User: The target is an acyl carrier protein from Aquimarina.

Target sequence: MENLLDEIAEIIAPIAECDIADVTPDVNLPNTLGVDSLRGLEIMVMIERKFKVKLSEERLQEMTTPKRIANMITEQL

Starting minibinder: SRRAERRERFLALLERFLPYVEGNNPDLAREILAALASGDLSEEEYERLRRKLRRFFNAHQIFIRRDEALKAQQ

Structure prediction before any mutation:
């Protein structure tokens, strides 16, 4: 789990254009890091490719924190 | 942070969502495909396509609105 959160943060930080230290497990991606629709979709696609999972675009509303993304990934492993 | 990485992420997004765009806005999908086929995508053209896609996805309300994201966390 901790390694998974680190890998997720490595994807998010460049897309959100923020310090990786700011990508904490509970940080709110749209409200705190300013992730918009396009950047949110980019994060989703890079997650799908890295972890070889498929995320539905309807579930983008669930991708509000790195911890929630990690849970979505583990559901499919 | 690098321009090449940003373009790679954008291309990955296009590859993933082109069927969705084609199904909902065939004209936009055709425009995207024509631009990619040219092979000489300037930074200006890249940003133009990004803005069109942002507008398209916002119109379909794919990403979470701030108020709804906060409610979902509670």
């Amino acid at each position: 789990m901790e390694n998974l959160l680190d890998e997720i943060a490595e994807i998010i930080a460049p897309i959100a254009e923020c310090d990786i230290a700011d990508v904490t497990p509970d940080v709110n991606l749209p409200n705190t890091l300013g992730v918009d629709s396009l950047r949110g979709l980019e994060i989703m696609v890079m997650i799908e490719r890295k972890f070889k999972v498929k995320l539905s675009e309807e579930r983008l509303q669930e991708m509000t924190t790195p911890k929630r993304i990690a849970n979505m990934i583990t559901e499919q492993l | 942070s690098r321009r090449a990485e940003r373009r790679e992420r954008f291309l990955a997004l296009l590859e993933r969502f082109l069927p969705y765009v084609e199904g909902n806005n065939p004209d936009l999908a055709r425009e995207i495909l024509a631009a990619l086929a040219s092979g000489d995508l300037s930074e200006e053209e890249y940003e133009r396509l990004r803005r069109k896609l942002r507008r398209f996805f916002n119109a379909h309300q794919i990403f979470i609105r701030r108020d709804e994201a906060l409610k979902a966390q509670q």

All structures and effects discussed here come from computation, not from experiment.

What do F10H and R54K do to the binder?

Advisor: Phe10 grazes the target's Glu42, while Arg54 forms a salt bridge with its Asp36 and packs on Leu38. The design is a far poorer predicted binder. No reliable pose emerges, so neither substitution can be singled out.

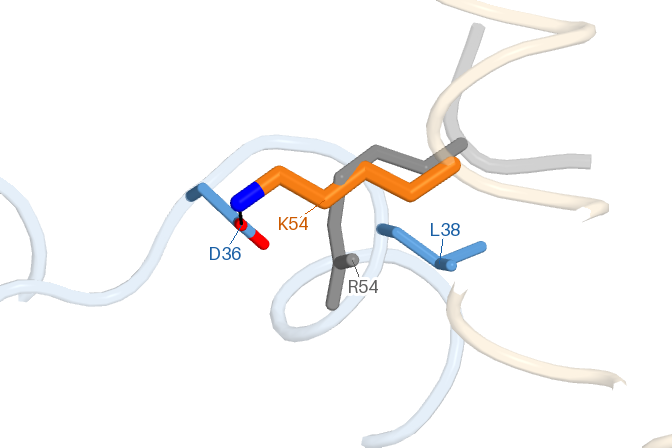
R54K near Asp36 and Leu38, with the old side chain gray, the new one orange and target residues blue. These views use one predicted model apiece and draw its polar contacts as dashes; the text goes by what most predictions agree on, which may be fewer bonds.

User: What about R9Q, L13F, R54Q and F57Y?

Advisor: Arg9 rests on the target's Ile15 and Met46, Leu13 on Leu38, Leu41 and Glu42, and Phe57 on Leu38 and Leu41; Arg54 pairs with Asp36. The calculation strongly disfavors this design. It cannot be placed confidently, perhaps because so much hydrophobic packing changes at once.

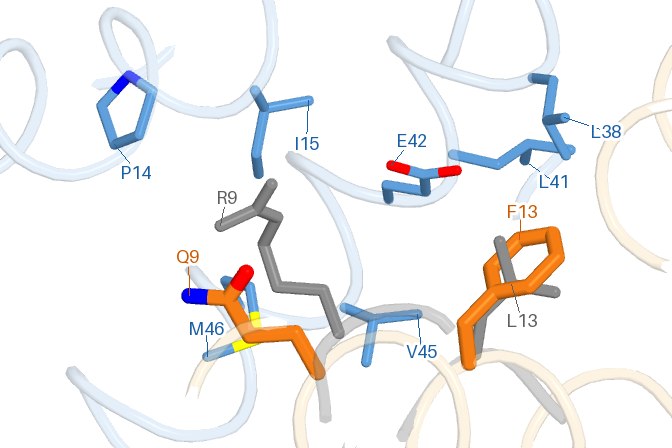
L13F and R9Q near the target's Ile15, Leu38, Leu41 and Met46.

User: And R16A, N58Y, I62E and R66P?

Advisor: Arg16 engages the target's Val45, Glu48 and Leu55 backbone, Asn58 hydrogen-bonds to Ser37, and Ile62 packs on Leu41 and Leu60. Arg66 has no steady partner. This is a much poorer predicted binder, again lacking a dependable pose. Lost polar bonds or a charge beside leucines could be responsible.

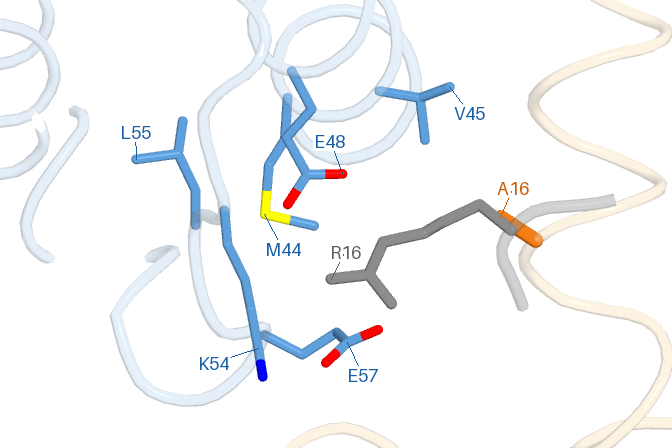
R16A near the target's Val45, Glu48 and Leu55.

User: How do F17R and L70F fare?

Advisor: Phe17 lies against the target's Leu41, Met44, Val45 and Glu57; Leu70 makes no lasting contact. The design is disfavored, so the starting design remains the parent sequence. Arg17 gains a salt bridge to Glu57 but abandons the hydrophobic residues, probably a bad trade.

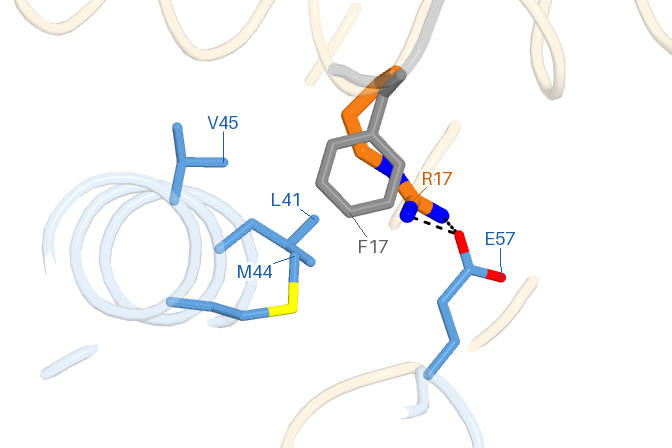
F17R near the target's Leu41, Met44, Val45 and Glu57.

User: What happens with R50A and I62P?

Advisor: Arg50 packs on the target's Leu38 and pairs with Glu42, but sits near the like-charged Arg39. Ile62 touches Leu41 and Leu60. The result is a far better predicted binder and becomes the parent sequence. Both new residues make only light contact, while the binder's Tyr20 reaches the target's Glu57 and its Tyr46 hydrogen-bonds to Arg39. Relieved repulsion, a stiffer loop, or both may explain the gain.

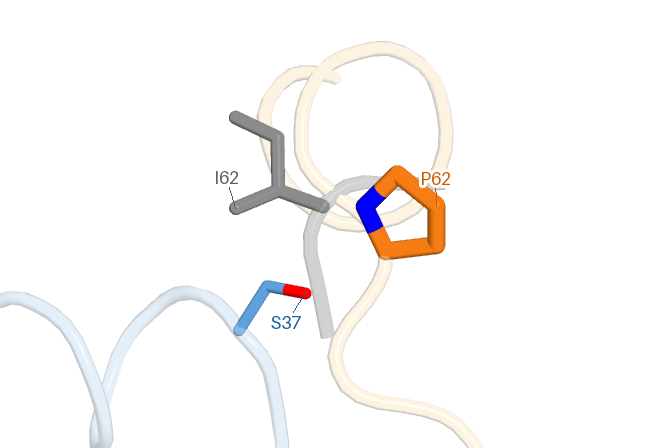
I62P near the target's Ser37, with the old binder laid onto the new pose.

User: What do Y20F and Q61F do?

Advisor: Both old residues pack on the target's Glu57, and Gln61's backbone hydrogen-bonds to Ser37. The calculation favors the pair, which is carried forward. Phe20 only brushes Glu57, but Phe61 keeps the backbone bond and covers Glu57 and Glu58, plausibly burying more surface. The binder's Arg16 also gains a salt bridge to Glu57.

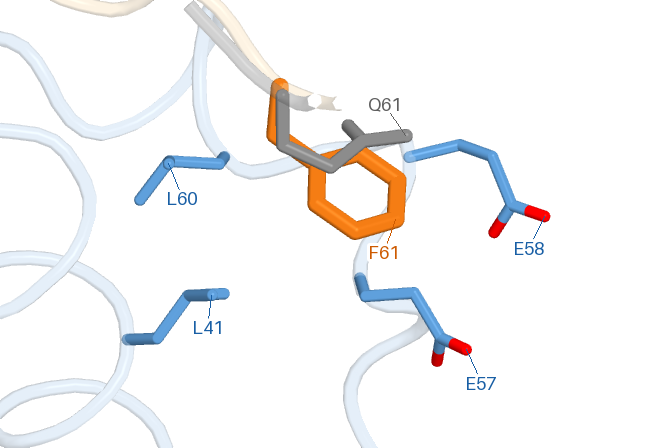
Q61F near the target's Leu41, Glu57, Glu58 and Leu60.

User: And S38A with R65S?

Advisor: The binder's Ser38 has no steady target contact, and Arg65 skims the target's Asn31. The prediction is essentially unchanged, and the parent sequence stays. Ala38 remains out of contact and Ser65 only grazes the target, suggesting both positions are peripheral.

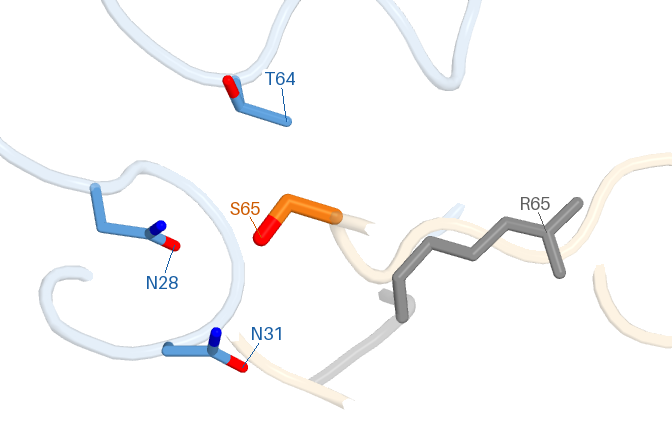
R65S near the target's Asn28, Asn31 and Thr64, with the old binder overlaid on the new pose.

User: What about R9K, F10L, R54F and R66E?

Advisor: Arg9 now packs on the target's Ile15 and Met46 and pairs with Glu42, and Arg54 pairs with Asp36. Phe10 and Arg66 make glancing contacts. This combination is strongly disfavored. Lys9 hardly touches the target, and Phe54 packs on Asp36 and Leu38 without a complementary charge. Losing both salt bridges likely contributes.

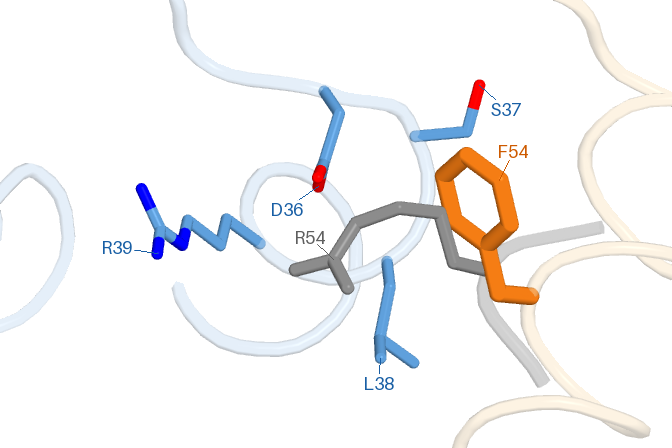
R54F near the target's Asp36, Ser37, Leu38 and Arg39.

User: How about N58D, F61P, F63Q and R66E?

Advisor: Asn58 and the backbones of Phe61 and Phe63 hydrogen-bond to the target's Ser37. Phe63 also fills a broad patch including Pro30, Val35, Leu60 and Met63, while Arg66 brushes Asn31. A far poorer predicted binder results. The pose shifts: Asp58 retains a bond to Ser37, but Pro61 loses contact and Gln63 moves to the target's Glu57 and Gln61. The loop appears to have lost its anchor.

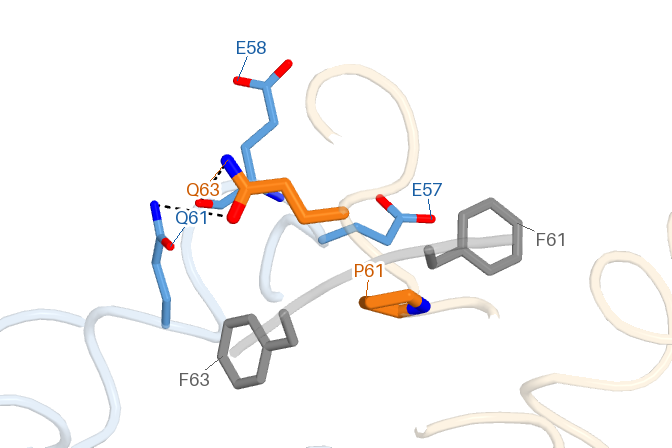
F63Q and F61P near the target's Glu57, Glu58 and Gln61, with the old binder overlaid on the new pose.

User: What do R66K and K71V change?

Advisor: Arg66 just reaches the target's Asn31, and Lys71 has no steady partner. The calculation is about indifferent, so neither is kept. Both new side chains stay off the target, which suggests this helix contributes little directly.

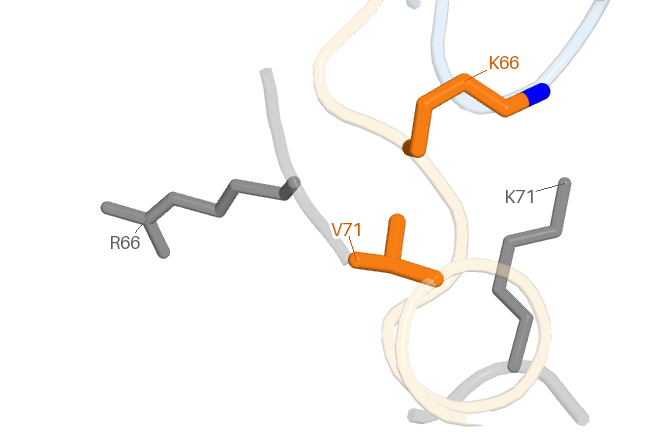
R66K and K71V, with the old binder overlaid on the new pose and no target residue close enough to draw.

User: And F10L, F61I, I64S and R66E?

Advisor: Phe61 covers the target's Glu57 and Glu58; Phe10, Ile64 and Arg66 touch only lightly. The design is a poorer predicted binder. Ile61 keeps the Ser37 bond and packs on Leu41, Glu57 and Leu60, but leaves Glu58. The binder's Arg16 loses its salt bridge to Glu57, which may be part of the cost.

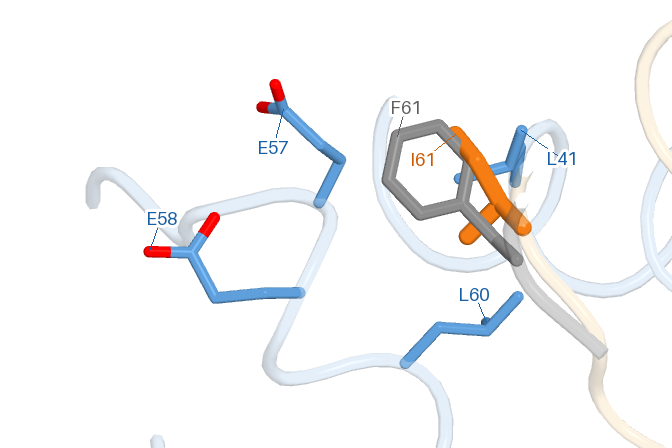
F61I near the target's Leu41, Glu57, Glu58 and Leu60.

User: What happens with R7K, F10L, L14M and A50E?

Advisor: Arg7 and Leu14 lack steady target contacts, Phe10 grazes the target's Glu42, and Ala50 grazes its Leu38. This design is favored and becomes the parent sequence. Glu50 forms a salt bridge with the target's Arg39, while the others add little contact and the binder's Arg9 releases Glu42. Matching Arg39's charge is the likeliest benefit, though it is not isolated.

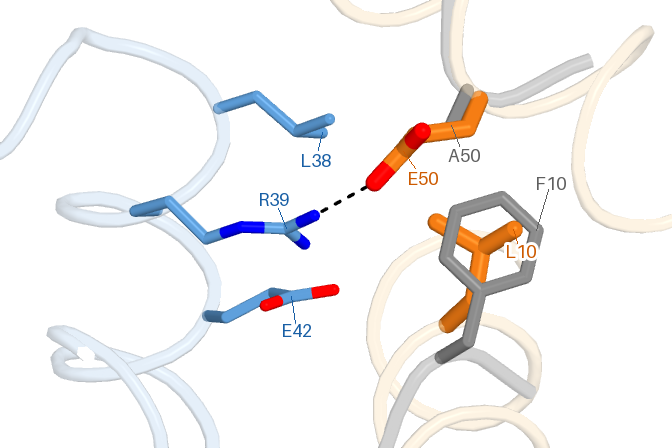
A50E and F10L near the target's Leu38, Arg39 and Glu42.

User: What about R9L and L13F?

Advisor: Arg9 packs on the target's Ile15 and Met46, and Leu13 on Leu38, Leu41 and Glu42. The calculation heavily disfavors the pair. Both replacements keep those partners, so contacts explain little. The ring may be too bulky, or the lost positive charge may matter, especially as the binder's Glu50 now nears the target's Glu42.

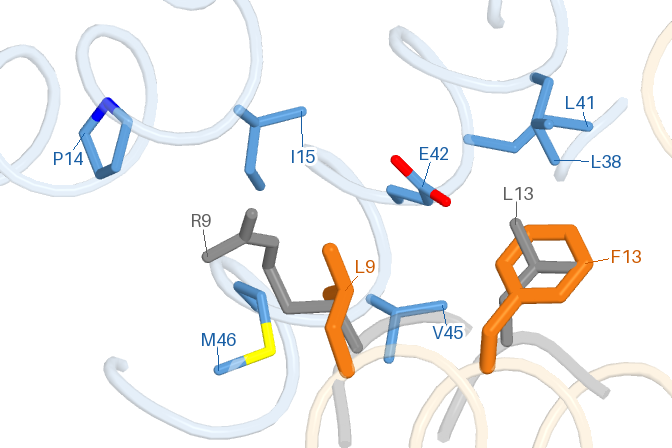
L13F and R9L near the target's Ile15, Leu38, Leu41, Glu42 and Met46.

User: How do F17H, F20Y, E50P and F63N fare?

Advisor: Phe17 packs on the target's Leu41, Val45 and Glu57, Phe20 skims Glu57, Glu50 pairs with Arg39, and Phe63 fills its broad patch. Together they give a much poorer predicted binder. His17 hydrogen-bonds to Glu57 but leaves Val45, Pro50 loses the salt bridge and may distort its helix, and Asn63 disengages. Emptying that patch is probably costly.

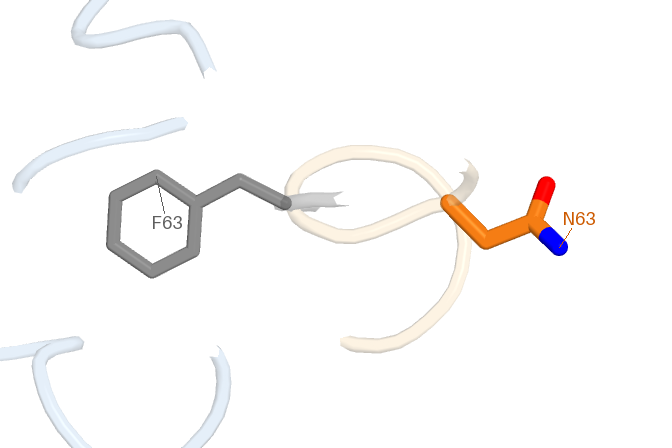
F63N, with the old binder overlaid on the new pose and no target residue close enough to draw.

User: And R9M with R54L?

Advisor: Arg9 touches the target's Ile15 and Met46; Arg54 pairs with Asp36 and packs on Leu38, near Arg39. The design is strongly disfavored. Met9 trades Met46 for Glu42, and Leu54 packs without the salt bridge. Hydrophobic contact seemingly cannot replace these arginines against an acidic target.

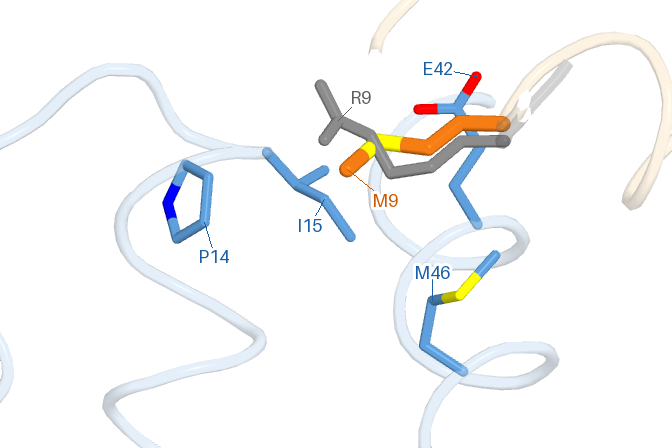
R9M near the target's Pro14, Ile15, Glu42 and Met46.

User: What do L10Y, N58K, P62S and I64M do?

Advisor: Asn58 hydrogen-bonds to the side chain and backbone of the target's Ser37, and Pro62's backbone to the target's Gln61. Leu10 and Ile64 touch lightly. This is a far poorer predicted binder. Lys58 and Ser62 lose those bonds, likely loosening the loop. Tyr10 packs on Glu42, while the binder's Leu13 loses Glu42 and Leu38.

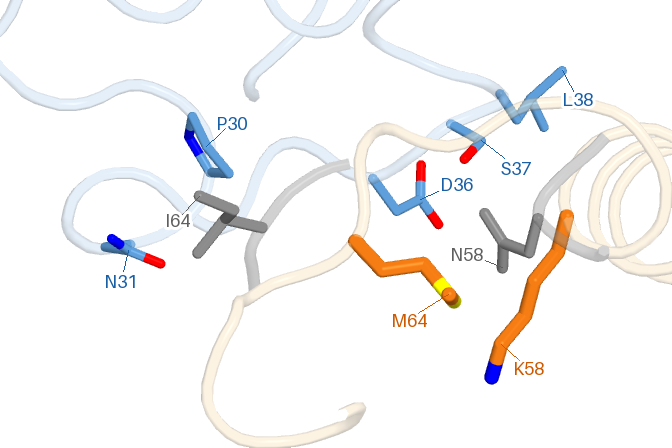
I64M and N58K near the target's Pro30, Asn31, Asp36 and Ser37.

User: What about L10N, F17R, F20M and R66Y?

Advisor: Phe17 sits on the target's Leu41, Val45 and Glu57; the other three barely reach the target. The calculation strongly disfavors this set. Arg17 forms salt bridges with Glu48 and Glu57, but leaves Leu41 and Val45. The binder's Arg16 loses its Glu57 bridge and Leu13 loses packing, so the new charge pairs apparently fail to compensate.

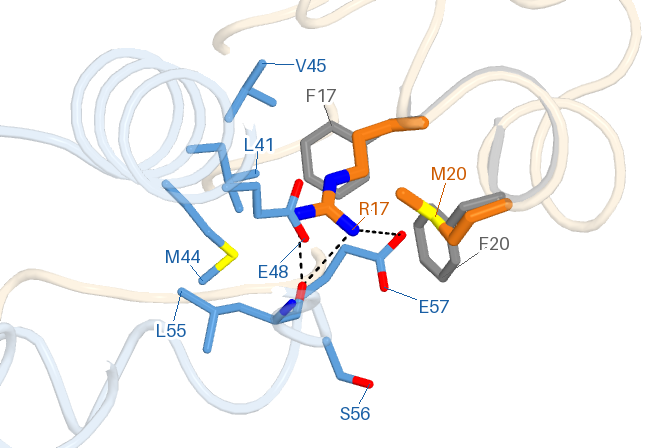
F17R and F20M near the target's Leu41, Val45, Glu48 and Glu57.

User: And E15K with F63M?

Advisor: Glu15 pairs with the target's Arg49, and Phe63 occupies the patch around Pro30 and Leu60. The design comes out about level with the parent sequence, which is retained. Lys15 loses the salt bridge, while Met63 keeps much of the packing and the backbone bond to Ser37. That bridge seems dispensable, and methionine an adequate filler.

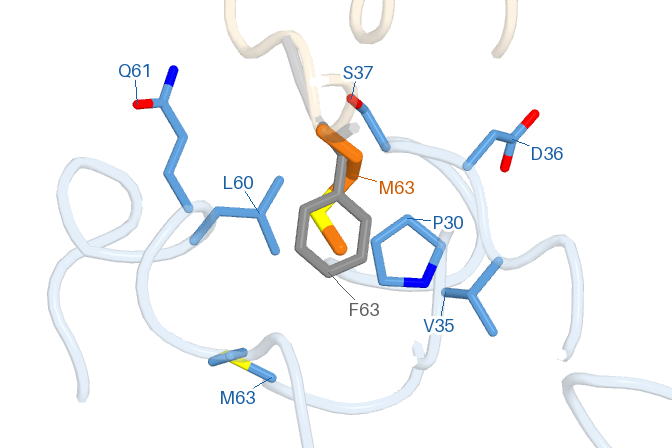
F63M near the target's Pro30, Val35, Ser37 and Leu60.

User: Which design is best overall, and what does this target want?

Advisor: The design carrying R7K, F10L, L14M, Y20F, R50E, Q61F and I62P is best, a far better predicted binder than the start.

Final sequence: SRRAERKERLLALMERFLPFVEGNNPDLAREILAALASGDLSEEEYERLERKLRRFFNAHFPFIRRDEALKAQQ

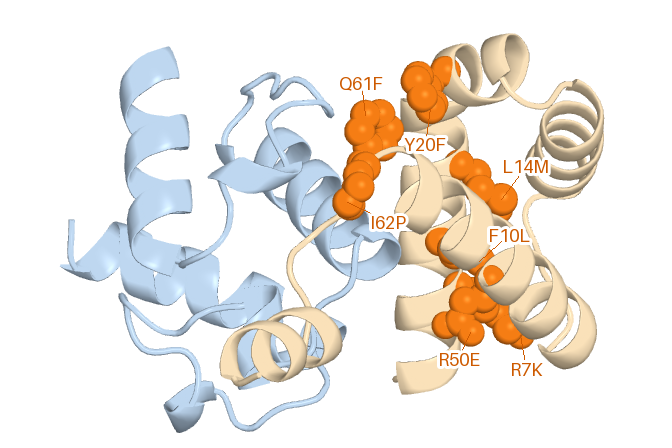
The final complex, with the target pale blue, the binder pale orange and side chains differing from the start as orange spheres.

The predictions favor a hydrophobic center, with the binder's Leu13, Phe17 and Phe57 over the target's Leu38, Leu41 and Val45. Around it, they favor binder Arg9 on Ile15 and Met46, Arg16 facing Glu48 and Glu57, Arg54 facing Asp36, and an acidic residue at 50 facing Arg39. In and beside the binder's loop, they favor Asn58 bonding to the target's Ser37, phenylalanine at 61, proline at 62, and phenylalanine or methionine at 63.

Designs are disfavored when they put polar residues at binder positions 17 or 63, enlarge Leu13, or replace Arg9, Arg54 or Asn58. These substitutions always come with others, so their individual roles remain inferences.